Mutating a helical minibinder against molybdenum cofactor guanylyltransferase

The target was molybdenum cofactor guanylyltransferase from Fulvivirga, or possibly one domain of it.

Target sequence: MDKKIPHPDLYGLVLIGGKSSRMGTDKSMLQYHKVTQREYSYQLLSKYCSRVFLSCNPTQQDSLALPHIVDTHCEGPMTGILSAHEEYPQASWLVLACDMPYVDIDILNQLLLHRDDSSIATCFYKERIEPLCAIWEASCFPSFKKYHRSGNRSPRRFLEENKIKALFPTESEKKKLRNINEG

Starting binder, 66 residues: QEEDEEDEEEQKILEILIRILMRIIERIMREHGKEEPFQDILQPLFYILYKLRRRLRAVRERRRRR

Folding the sequences together gives this model.
């Protein structure tokens, strides 16, 4: 019997919602690997997290076979993360967006190795903070909810204004963290 | 007073254990990090590291309040 000792308070969230106004193409369905990006990301996070969910909008939910959490507000990545918190309020979240297709176990191992729960998040600092390949600790959510209610929509700016554990990636790691804007 | 000396000793031990564990994890990651069997080894080690850091934080907070 294969018994893993999971991180019992760390869940995974794959952000698949949202729509680029330039393309209209769902980036999470692109295949940079042998499977769709959403499927790859789900499998990747499952190596680390006891539970993993796709964050989707209401129009996507009926077509998803993988576990998911519906974001009914659809106000960008921030409400995807907040919807996950609403569903499982005690969890911390390993968040991964589908526009970073080359994130792999080397990248996620760095997040786990340096995870610091005294900070509200553990994240990389490339040219600026990357909020969507990061651990968001459960402790961030009282402030994050307040930030959203005040009309703010930027997860990156929220992290910039709080105490975070920032990792400075090597040049090789930066290549893996590259955002790919269009399919 | 005696409690603070015990907490100081525990803090030092935790700091050493964390440093050693990080070195072990980093070596496994560097040499074997992409191999599936080693991910099964790494996950419990990440969890132990997380628990040690939480314990260290608790000890430091107790000492700060004194």
């Amino acid at each position: 019997m294969d018994k893993k000792i999971p991180h019992p308070d760390l869940y995974g969230l794959v952000l698949i919602g949202g729509k680029s106004s330039r393309m209209g193409t769902d980036k999470s369905m692109l295949q940079y690997h042998k499977v769709t990006q959403r499927e790859y990301s789900y499998q990747l996070l499952s190596k680390y997290c006891s539970r993993v969910f796709l964050s989707c909008n209401p129009t996507q939910q009926d077509s998803l076979a993988l576990p998911h959490i519906v974001d009914t507000h659809c106000e960008g990545p921030m409400t995807g993360i907040l919807s996950a918190h609403e569903e499982y309020p005690q969890a911390s979240w390993l968040v991964l967006a589908c526009d970073m297709p080359y994130v792999d176990i080397d990248i996620l191992n760095q997040l786990l190795l340096h995870r610091d729960d005294s900070s509200i998040a553990t994240c990389f600092y490339k040219e600026r903070i990357e909020p969507l390949c990061a651990i968001w600790e459960a402790s961030c959510f009282p402030s994050f909810k307040k930030y959203h209610r005040s009309g703010n929509r930027s997860p990156r700016r929220f992290l910039e204004e709080n105490k975070i554990k920032a990792l400075f990636p090597t040049e090789s790691e930066k290549k893996k963290l590259r955002n790919i804007n269009e399919g | 007073q005696e409690e603070d000396e015990e907490d100081e000793e525990e803090q030092k031990i935790l700091e050493i254990l964390i440093r050693i564990l990080m070195r072990i994890i980093e070596r496994i990651m560097r040499e074997h990090g992409k191999e599936e069997p080693f991910q099964d080894i790494l996950q419990p080690l990440f969890y132990i590291l997380y628990k040690l850091r939480r314990r260290l934080r608790a000890v430091r907070e107790r000492r700060r309040r004194r």

The site combined helical surface around the target's Tyr48 and from Ile105 to Leu113 with loops around its His7 and Asp117. The binder faced it with two helices and their connecting loop. All structures and binding outcomes here were computed, not measured. Each step mutated the baseline, meaning the best design up to that point.

Step 1. Pro44 went to Met and Phe46 to Leu, both in the binder's second helix. Pro44 had no steady target contact, while Phe46 lay against the target's Asn109, Leu112 and Leu113. The variant was predicted to outperform the baseline and replaced it. Leu46 kept the contacts with the target's leucines, and Met44 grazed its Pro6. Removing a proline may have steadied the helix, or leucine may have fitted more neatly; the step could not separate these effects.

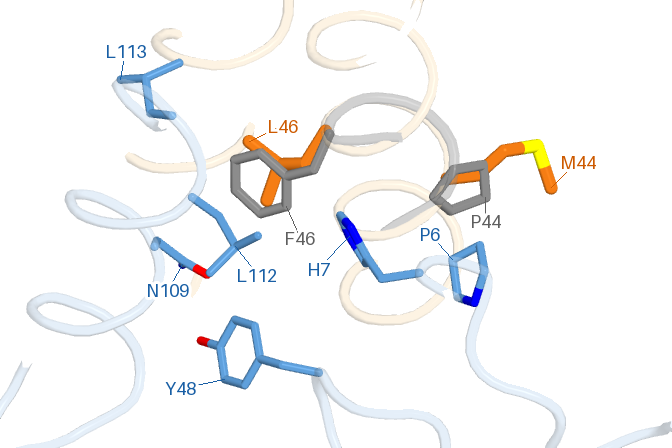
Phe46 to Leu and Pro44 to Met near the target's Pro6, Leu112 and Leu113, with old side chains gray, new ones orange and target residues blue. Throughout, dashed lines are the polar contacts of just the one model drawn; only those that persist from model to model count as bonds in the text.

Step 2. Loop residue Lys34 went to Ser, Gln43 to Phe and Arg54 to Met. Lys34 had paired with the target's Asp106 but sat near its like-charged Lys176. Gln43 had met the target's Pro6, His7 and Tyr48, and Arg54 had formed a salt bridge with its Asp117. Predicted binding was enhanced, and all three mutations were carried forward. Ser34 hydrogen-bonded to Asp106, Phe43 rested on the target's Lys4 and Tyr48, and Met54 made no lasting contact. Relieved repulsion and aromatic packing plausibly outweighed the lost salt bridges.

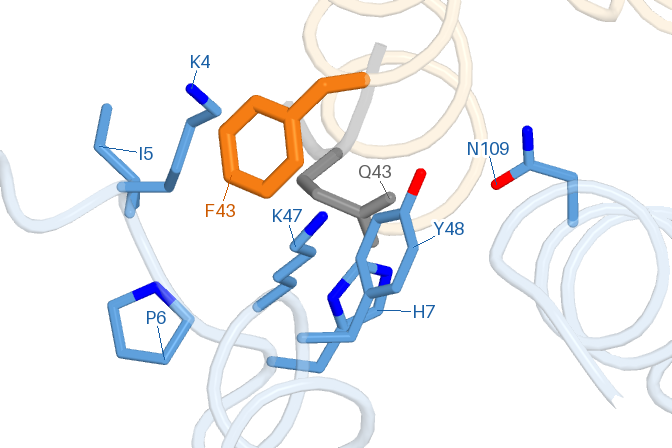
Gln43 to Phe near the target's Lys4, His7 and Tyr48.

Step 3. Ile25 went to Leu, Gln39 to Leu and Leu46 to Arg. First-helix Ile25 had touched the target's Leu113, Gln39 its Ile105, Asp106 and Asn109, and Leu46 its Tyr48, Asn109, Leu112 and Leu113. This binder was a far weaker predicted hit and was dropped. It could not be placed reliably on the target. Burying a charge among leucines was a likely cost, as was losing Gln39's hydrogen bonding.

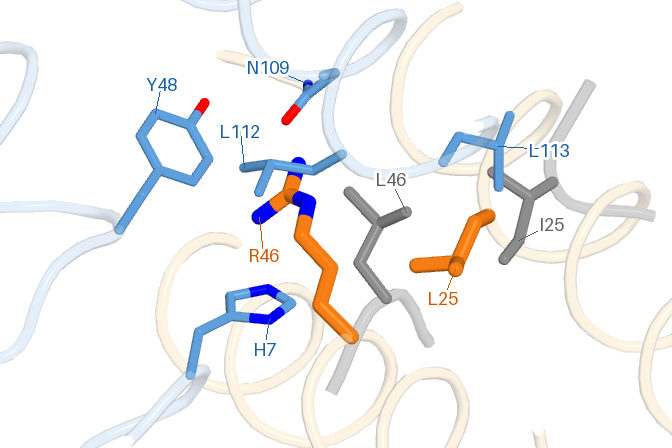
Leu46 to Arg and Ile25 to Leu near the target's Tyr48, Leu112 and Leu113.

Step 4. Leu17 went to Glu and Tyr47 to Phe. Leu17 had no steady target contact, and Tyr47 leaned on the target's Ile5. The variant's modelled binding surpassed the baseline's, so it became the new baseline. Phe47 still met Ile5, and Glu17 stayed off the interface. Elsewhere, Ser34 gained a backbone hydrogen bond to the target's Asp106, Gln39 bonded to its Tyr48, and Phe43 reached its Lys47. The mutated residues' own contacts did not explain the gain.

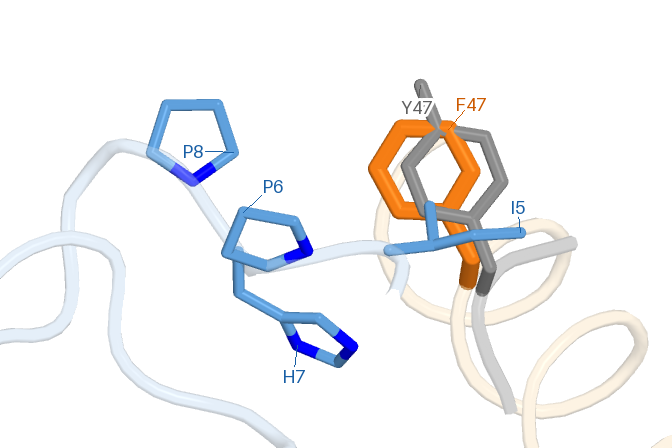
Tyr47 to Phe beside the target's Ile5, Pro6, His7 and Pro8.

Step 5. Phe47 went to Tyr, Tyr50 to Asn and Arg53 to Ile. Phe47 had touched the target's Ile5, Tyr50 had covered its His7 to Asp9 and hydrogen-bonded to Asp9, and Arg53 had bonded to its backbone at Leu112 and Leu113. Expected binding was greatly diminished, and the baseline stood. No dependable binding position emerged. Asparagine probably lacked tyrosine's reach, and isoleucine's side chain cannot donate hydrogen bonds.

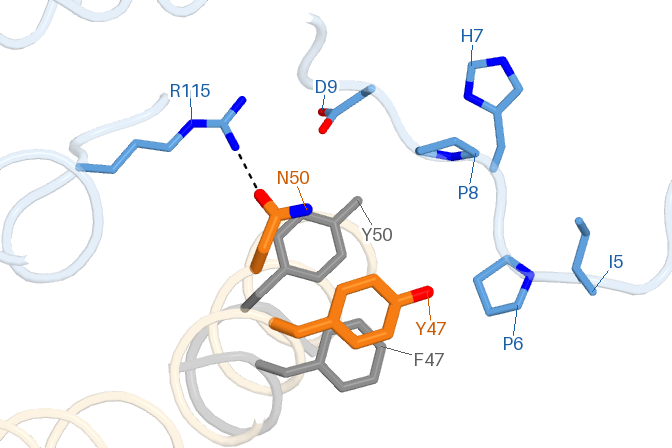
Tyr50 to Asn and Phe47 to Tyr near the target's Ile5, Pro8 and Asp9.

Step 6. Phe43 went to Tyr and Tyr50 to Lys. Phe43 had nestled among the target's Lys47, Tyr48 and Ile105, and Tyr50 had held its His7 to Asp9. The result was a much weaker predicted hit and was set aside. Tyr43 touched the target's Ile5 instead, Lys50 sat near its positive Arg115, and Ser34 lost its bonding to Asp106. Displaced packing and charge repulsion may both have contributed.

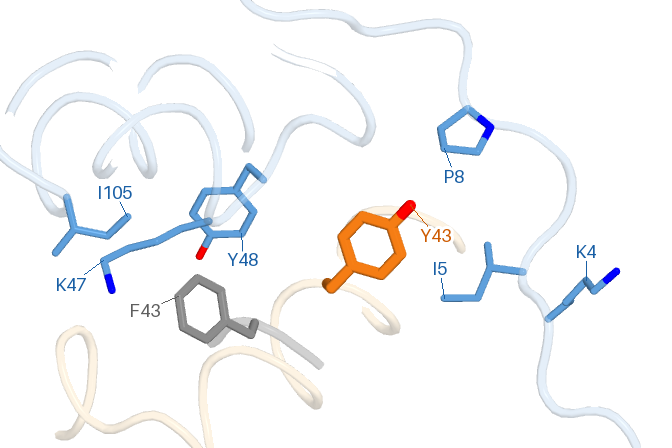
Phe43 to Tyr near the target's Ile5, Lys47, Tyr48 and Ile105.

Step 7. Ile25 went to Met, Glu26 to Phe and Ser34 to Tyr. The first two had rested on the target's Leu113, and Ser34 had hydrogen-bonded to its Asp106. The variant was predicted to underperform the baseline by far and was not kept. Met25 and Phe26 still met Leu113, but Tyr34 only leaned on Asp106, and Gln39 lost its bonds to the target's Tyr48 and Asn109. A bulky ring probably could not reproduce serine's close polar fit.

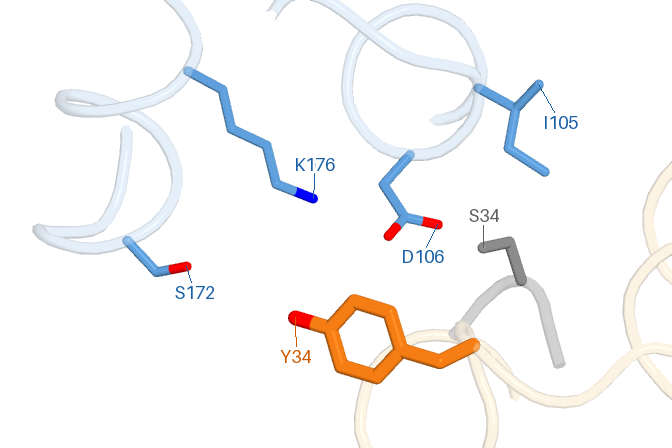
Ser34 to Tyr near the target's Ile105, Asp106 and Lys176.

Step 8. Ser34 went to Ile, Gln39 to Ile and Phe43 to Met. Ser34 had bonded to the target's Asp106, Gln39 to its Tyr48 and Asn109, and Phe43 had met its Lys47, Tyr48 and Ile105. Computed binding fell sharply, leaving the baseline in place. The variant's placement was uncertain. Nonpolar side chains at 34 and 39 could not supply the former hydrogen bonds, which likely mattered.

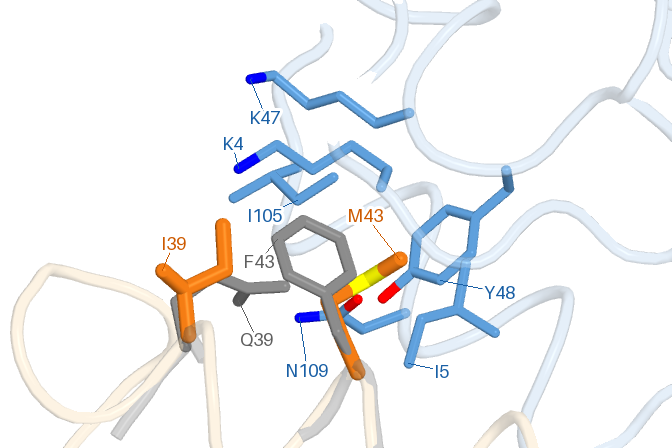
Phe43 to Met and Gln39 to Ile, with the variant overlaid on the baseline's pose, near the target's Tyr48, Ile105 and Asn109.

Step 9. Ser34 went to Asp and Leu46 to Trp. Ser34 had engaged the target's Asp106, and Leu46 its Tyr48, Asn109, Leu112 and Leu113. This binder was a far weaker modelled hit and was discarded. The pose shifted: Trp46 spread toward the target's Pro6 and His7, and Asp34 held no steady contact. Tryptophan may have been too large, and aspartate may have been repelled by Asp106.

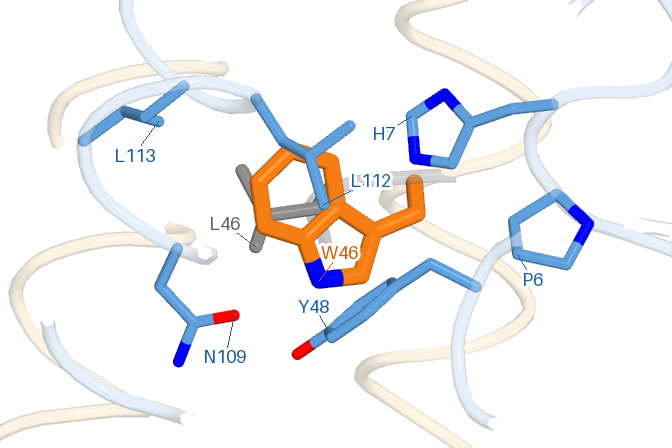
Leu46 to Trp near the target's Pro6, His7, Tyr48 and Leu113.

Step 10. Leu42 went to Ala and Phe43 to Gln. Leu42 had only brushed the target's Asn109, while Phe43 had lain against its Lys47, Tyr48 and Ile105. Predicted binding trailed the baseline's by a wide margin, so neither mutation stayed. Ala42 still brushed Asn109, Gln43 lost Lys47, and Ser34 stopped bonding to the target's Asp106. Losing the ring, or leucine's support within the binder, may have loosened this region.

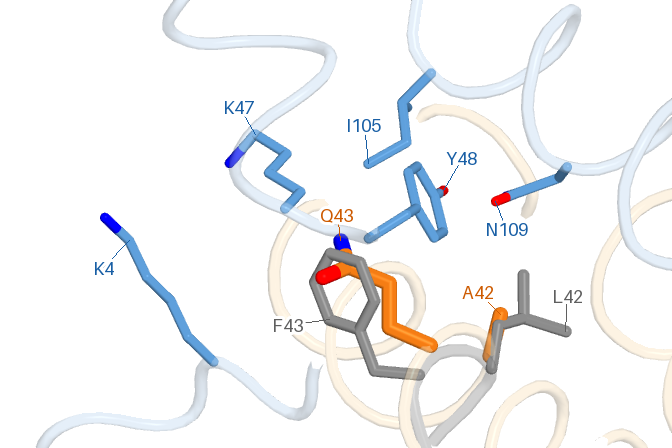
Phe43 to Gln and Leu42 to Ala near the target's Lys47, Tyr48 and Asn109.

Step 11. Ser34 went to Arg, Phe43 to Val and Tyr50 to Thr. These had contacted, respectively, the target's Asp106, its patch around Tyr48, and its His7 to Asp9. Modelled binding was strongly diminished, and the baseline was retained. Arg34 found no steady partner, Val43 reached only Tyr48, and Thr50 bonded only to His7. The short, branched replacements probably covered too little of what the rings had covered.

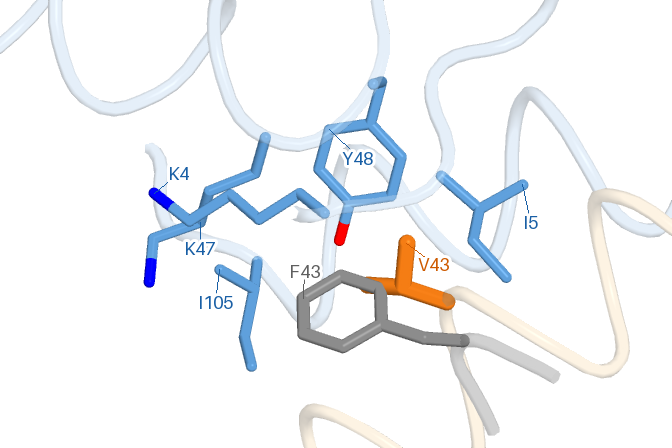
Phe43 to Val near the target's Lys47, Tyr48 and Ile105.

Step 12. Phe43 went to Leu and Phe47 to Tyr. Phe43 had met the target's Lys47, Tyr48 and Ile105, and Phe47 its Ile5. This was a weaker predicted hit and was not adopted. Leu43 lost Ile105, Tyr47 added the target's Pro6, and Gln39's hydrogen bonds disappeared. The decline was plain rather than large, perhaps because leucine preserved part of the nonpolar packing.

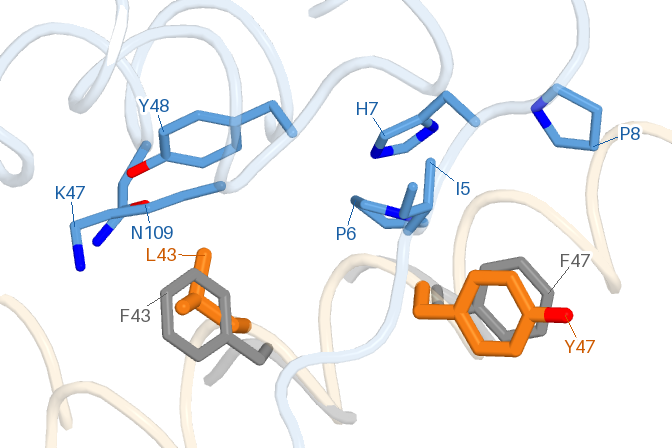
Phe43 to Leu and Phe47 to Tyr near the target's Ile5, Pro6, Lys47 and Tyr48.

Step 13. Ser34 went to His and Leu46 to Tyr. Ser34 had bonded to the target's Asp106, and Leu46 had sat between its Tyr48, Asn109, Leu112 and Leu113. The variant was expected to bind far less well than the baseline and was rejected. It yielded no trustworthy docked arrangement. Either ring may have crowded a space suited to a smaller side chain.

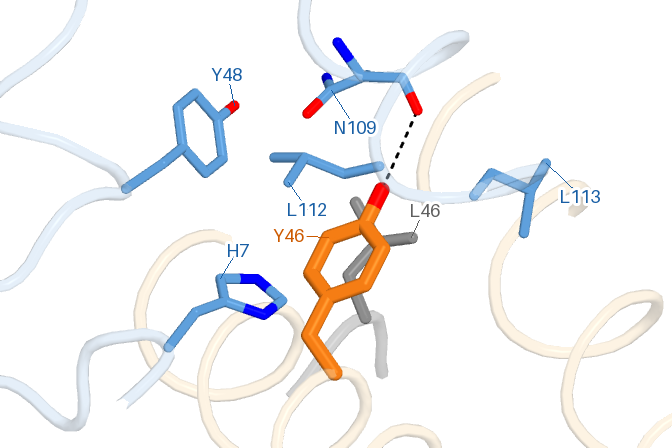
Leu46 to Tyr near the target's Tyr48, Asn109, Leu112 and Leu113.

Step 14. Ser34 went to Lys, Met44 to Pro and Leu46 to Phe, restoring the starting residues. Ser34 had held the target's Asp106, Met44 had grazed its Ile5, and Leu46 had met its Tyr48, Asn109, Leu112 and Leu113. Predicted binding was much reduced, and the baseline remained. Lys34 again neared the target's Lys176, Pro44 made no steady contact, and Phe46 traded Tyr48 for Pro6. Repulsion, helix strain and extra bulk were all plausible causes.

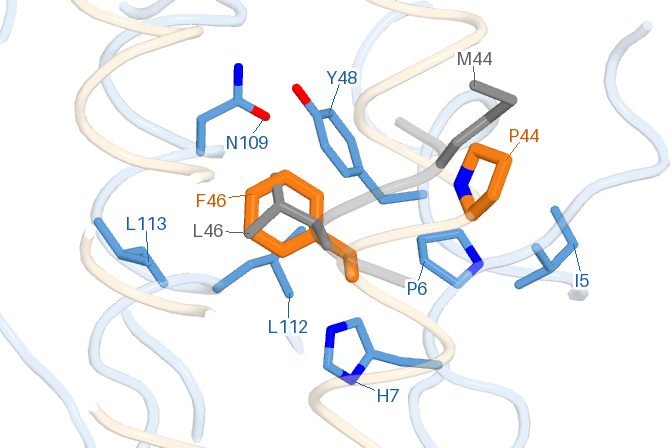
Leu46 to Phe and Met44 to Pro near the target's Pro6, Tyr48 and Leu113.

Step 15. Met29 went to Trp, Phe43 to Ile and Arg57 to His. Met29 had spanned the target's Asn109, Gln110 and Leu113, Phe43 had filled the patch around its Tyr48, and Arg57 had formed a salt bridge with its Asp117. The binder was a far weaker computed hit and was left behind. Trp29 bonded to the target's Asp106 but left Leu113, Ile43 touched only Tyr48, and His57 hydrogen-bonded to Asp117. These new bonds apparently could not offset the lost packing, the salt bridge and Gln39's hydrogen bonds, which also vanished.

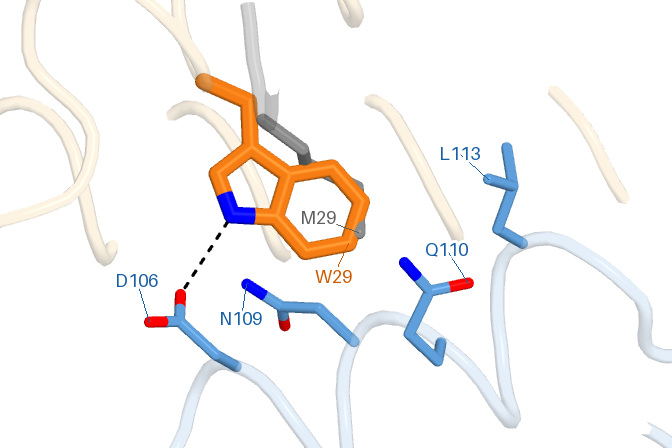
Met29 to Trp near the target's Asp106, Asn109, Gln110 and Leu113.

Step 16. Ser34 went to Lys and Arg53 to Trp. Ser34 had bonded to the target's Asp106, and Arg53 to its backbone at Leu112 and Leu113. Predicted binding fell far short of the baseline's, and the variant was dropped. Lys34 gained a salt bridge with the target's Asp104 but lay near its Lys176, while Trp53 merely skimmed its Arg115. The new ion pair seemingly did not repay the repulsion and lost hydrogen bonding.

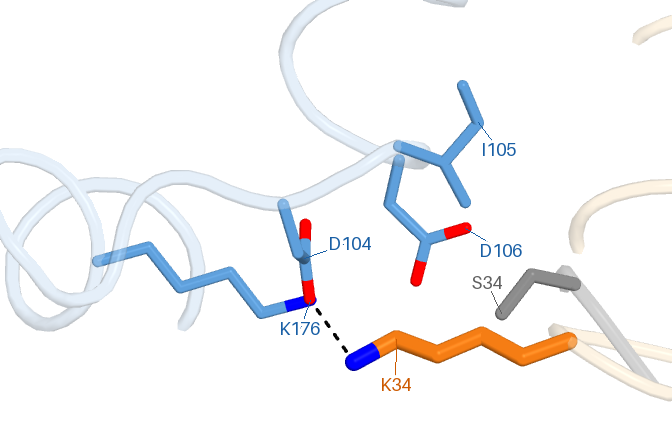
Ser34 to Lys near the target's Asp104, Asp106 and Lys176.

The best design came from step 4 and carried Glu17, Ser34, Phe43, Met44, Leu46, Phe47 and Met54. It was predicted to bind far better than the start, with a confidently modelled interface.

Final sequence: QEEDEEDEEEQKILEIEIRILMRIIERIMREHGSEEPFQDILFMLLFILYKLRMRLRAVRERRRRR

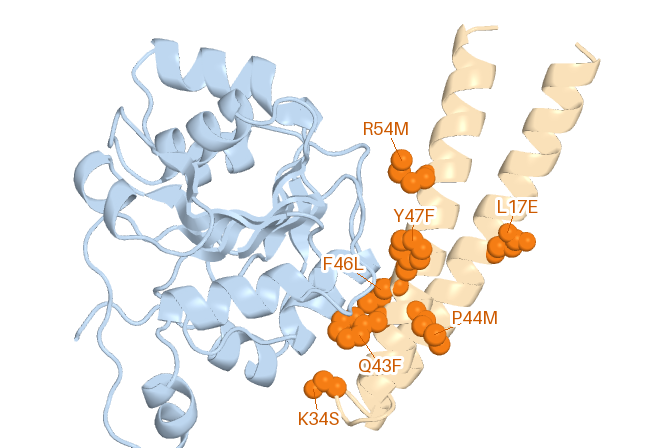
The final complex, with the target pale blue, the binder pale orange and side chains that differ from the start as orange spheres.

Because mutations always came in groups, preferences at single positions remained inferences. The predictions favored a nonpolar center: a compact leucine at binder position 46 against the target's Tyr48, Leu112 and Leu113, and phenylalanine at 43 against its Lys47, Tyr48 and Ile105. The binder's Met22, Ile25, Glu26, Met29 and Leu49 surrounded the target's Leu113, and Phe47 covered its Ile5.

Around that center, the predictions favored well-placed polar groups: a small serine at 34 for the target's Asp106, glutamine at 39 for its Tyr48 and Asn109, tyrosine at 50 for its His7 to Asp9, and arginines at 53 and 57 for its backbone and Asp117. They disfavored designs with bulky or charged residues at 34 or 46, nonpolar residues at 39 or 53, replacements for the rings at 43 and 50, or proline at 44.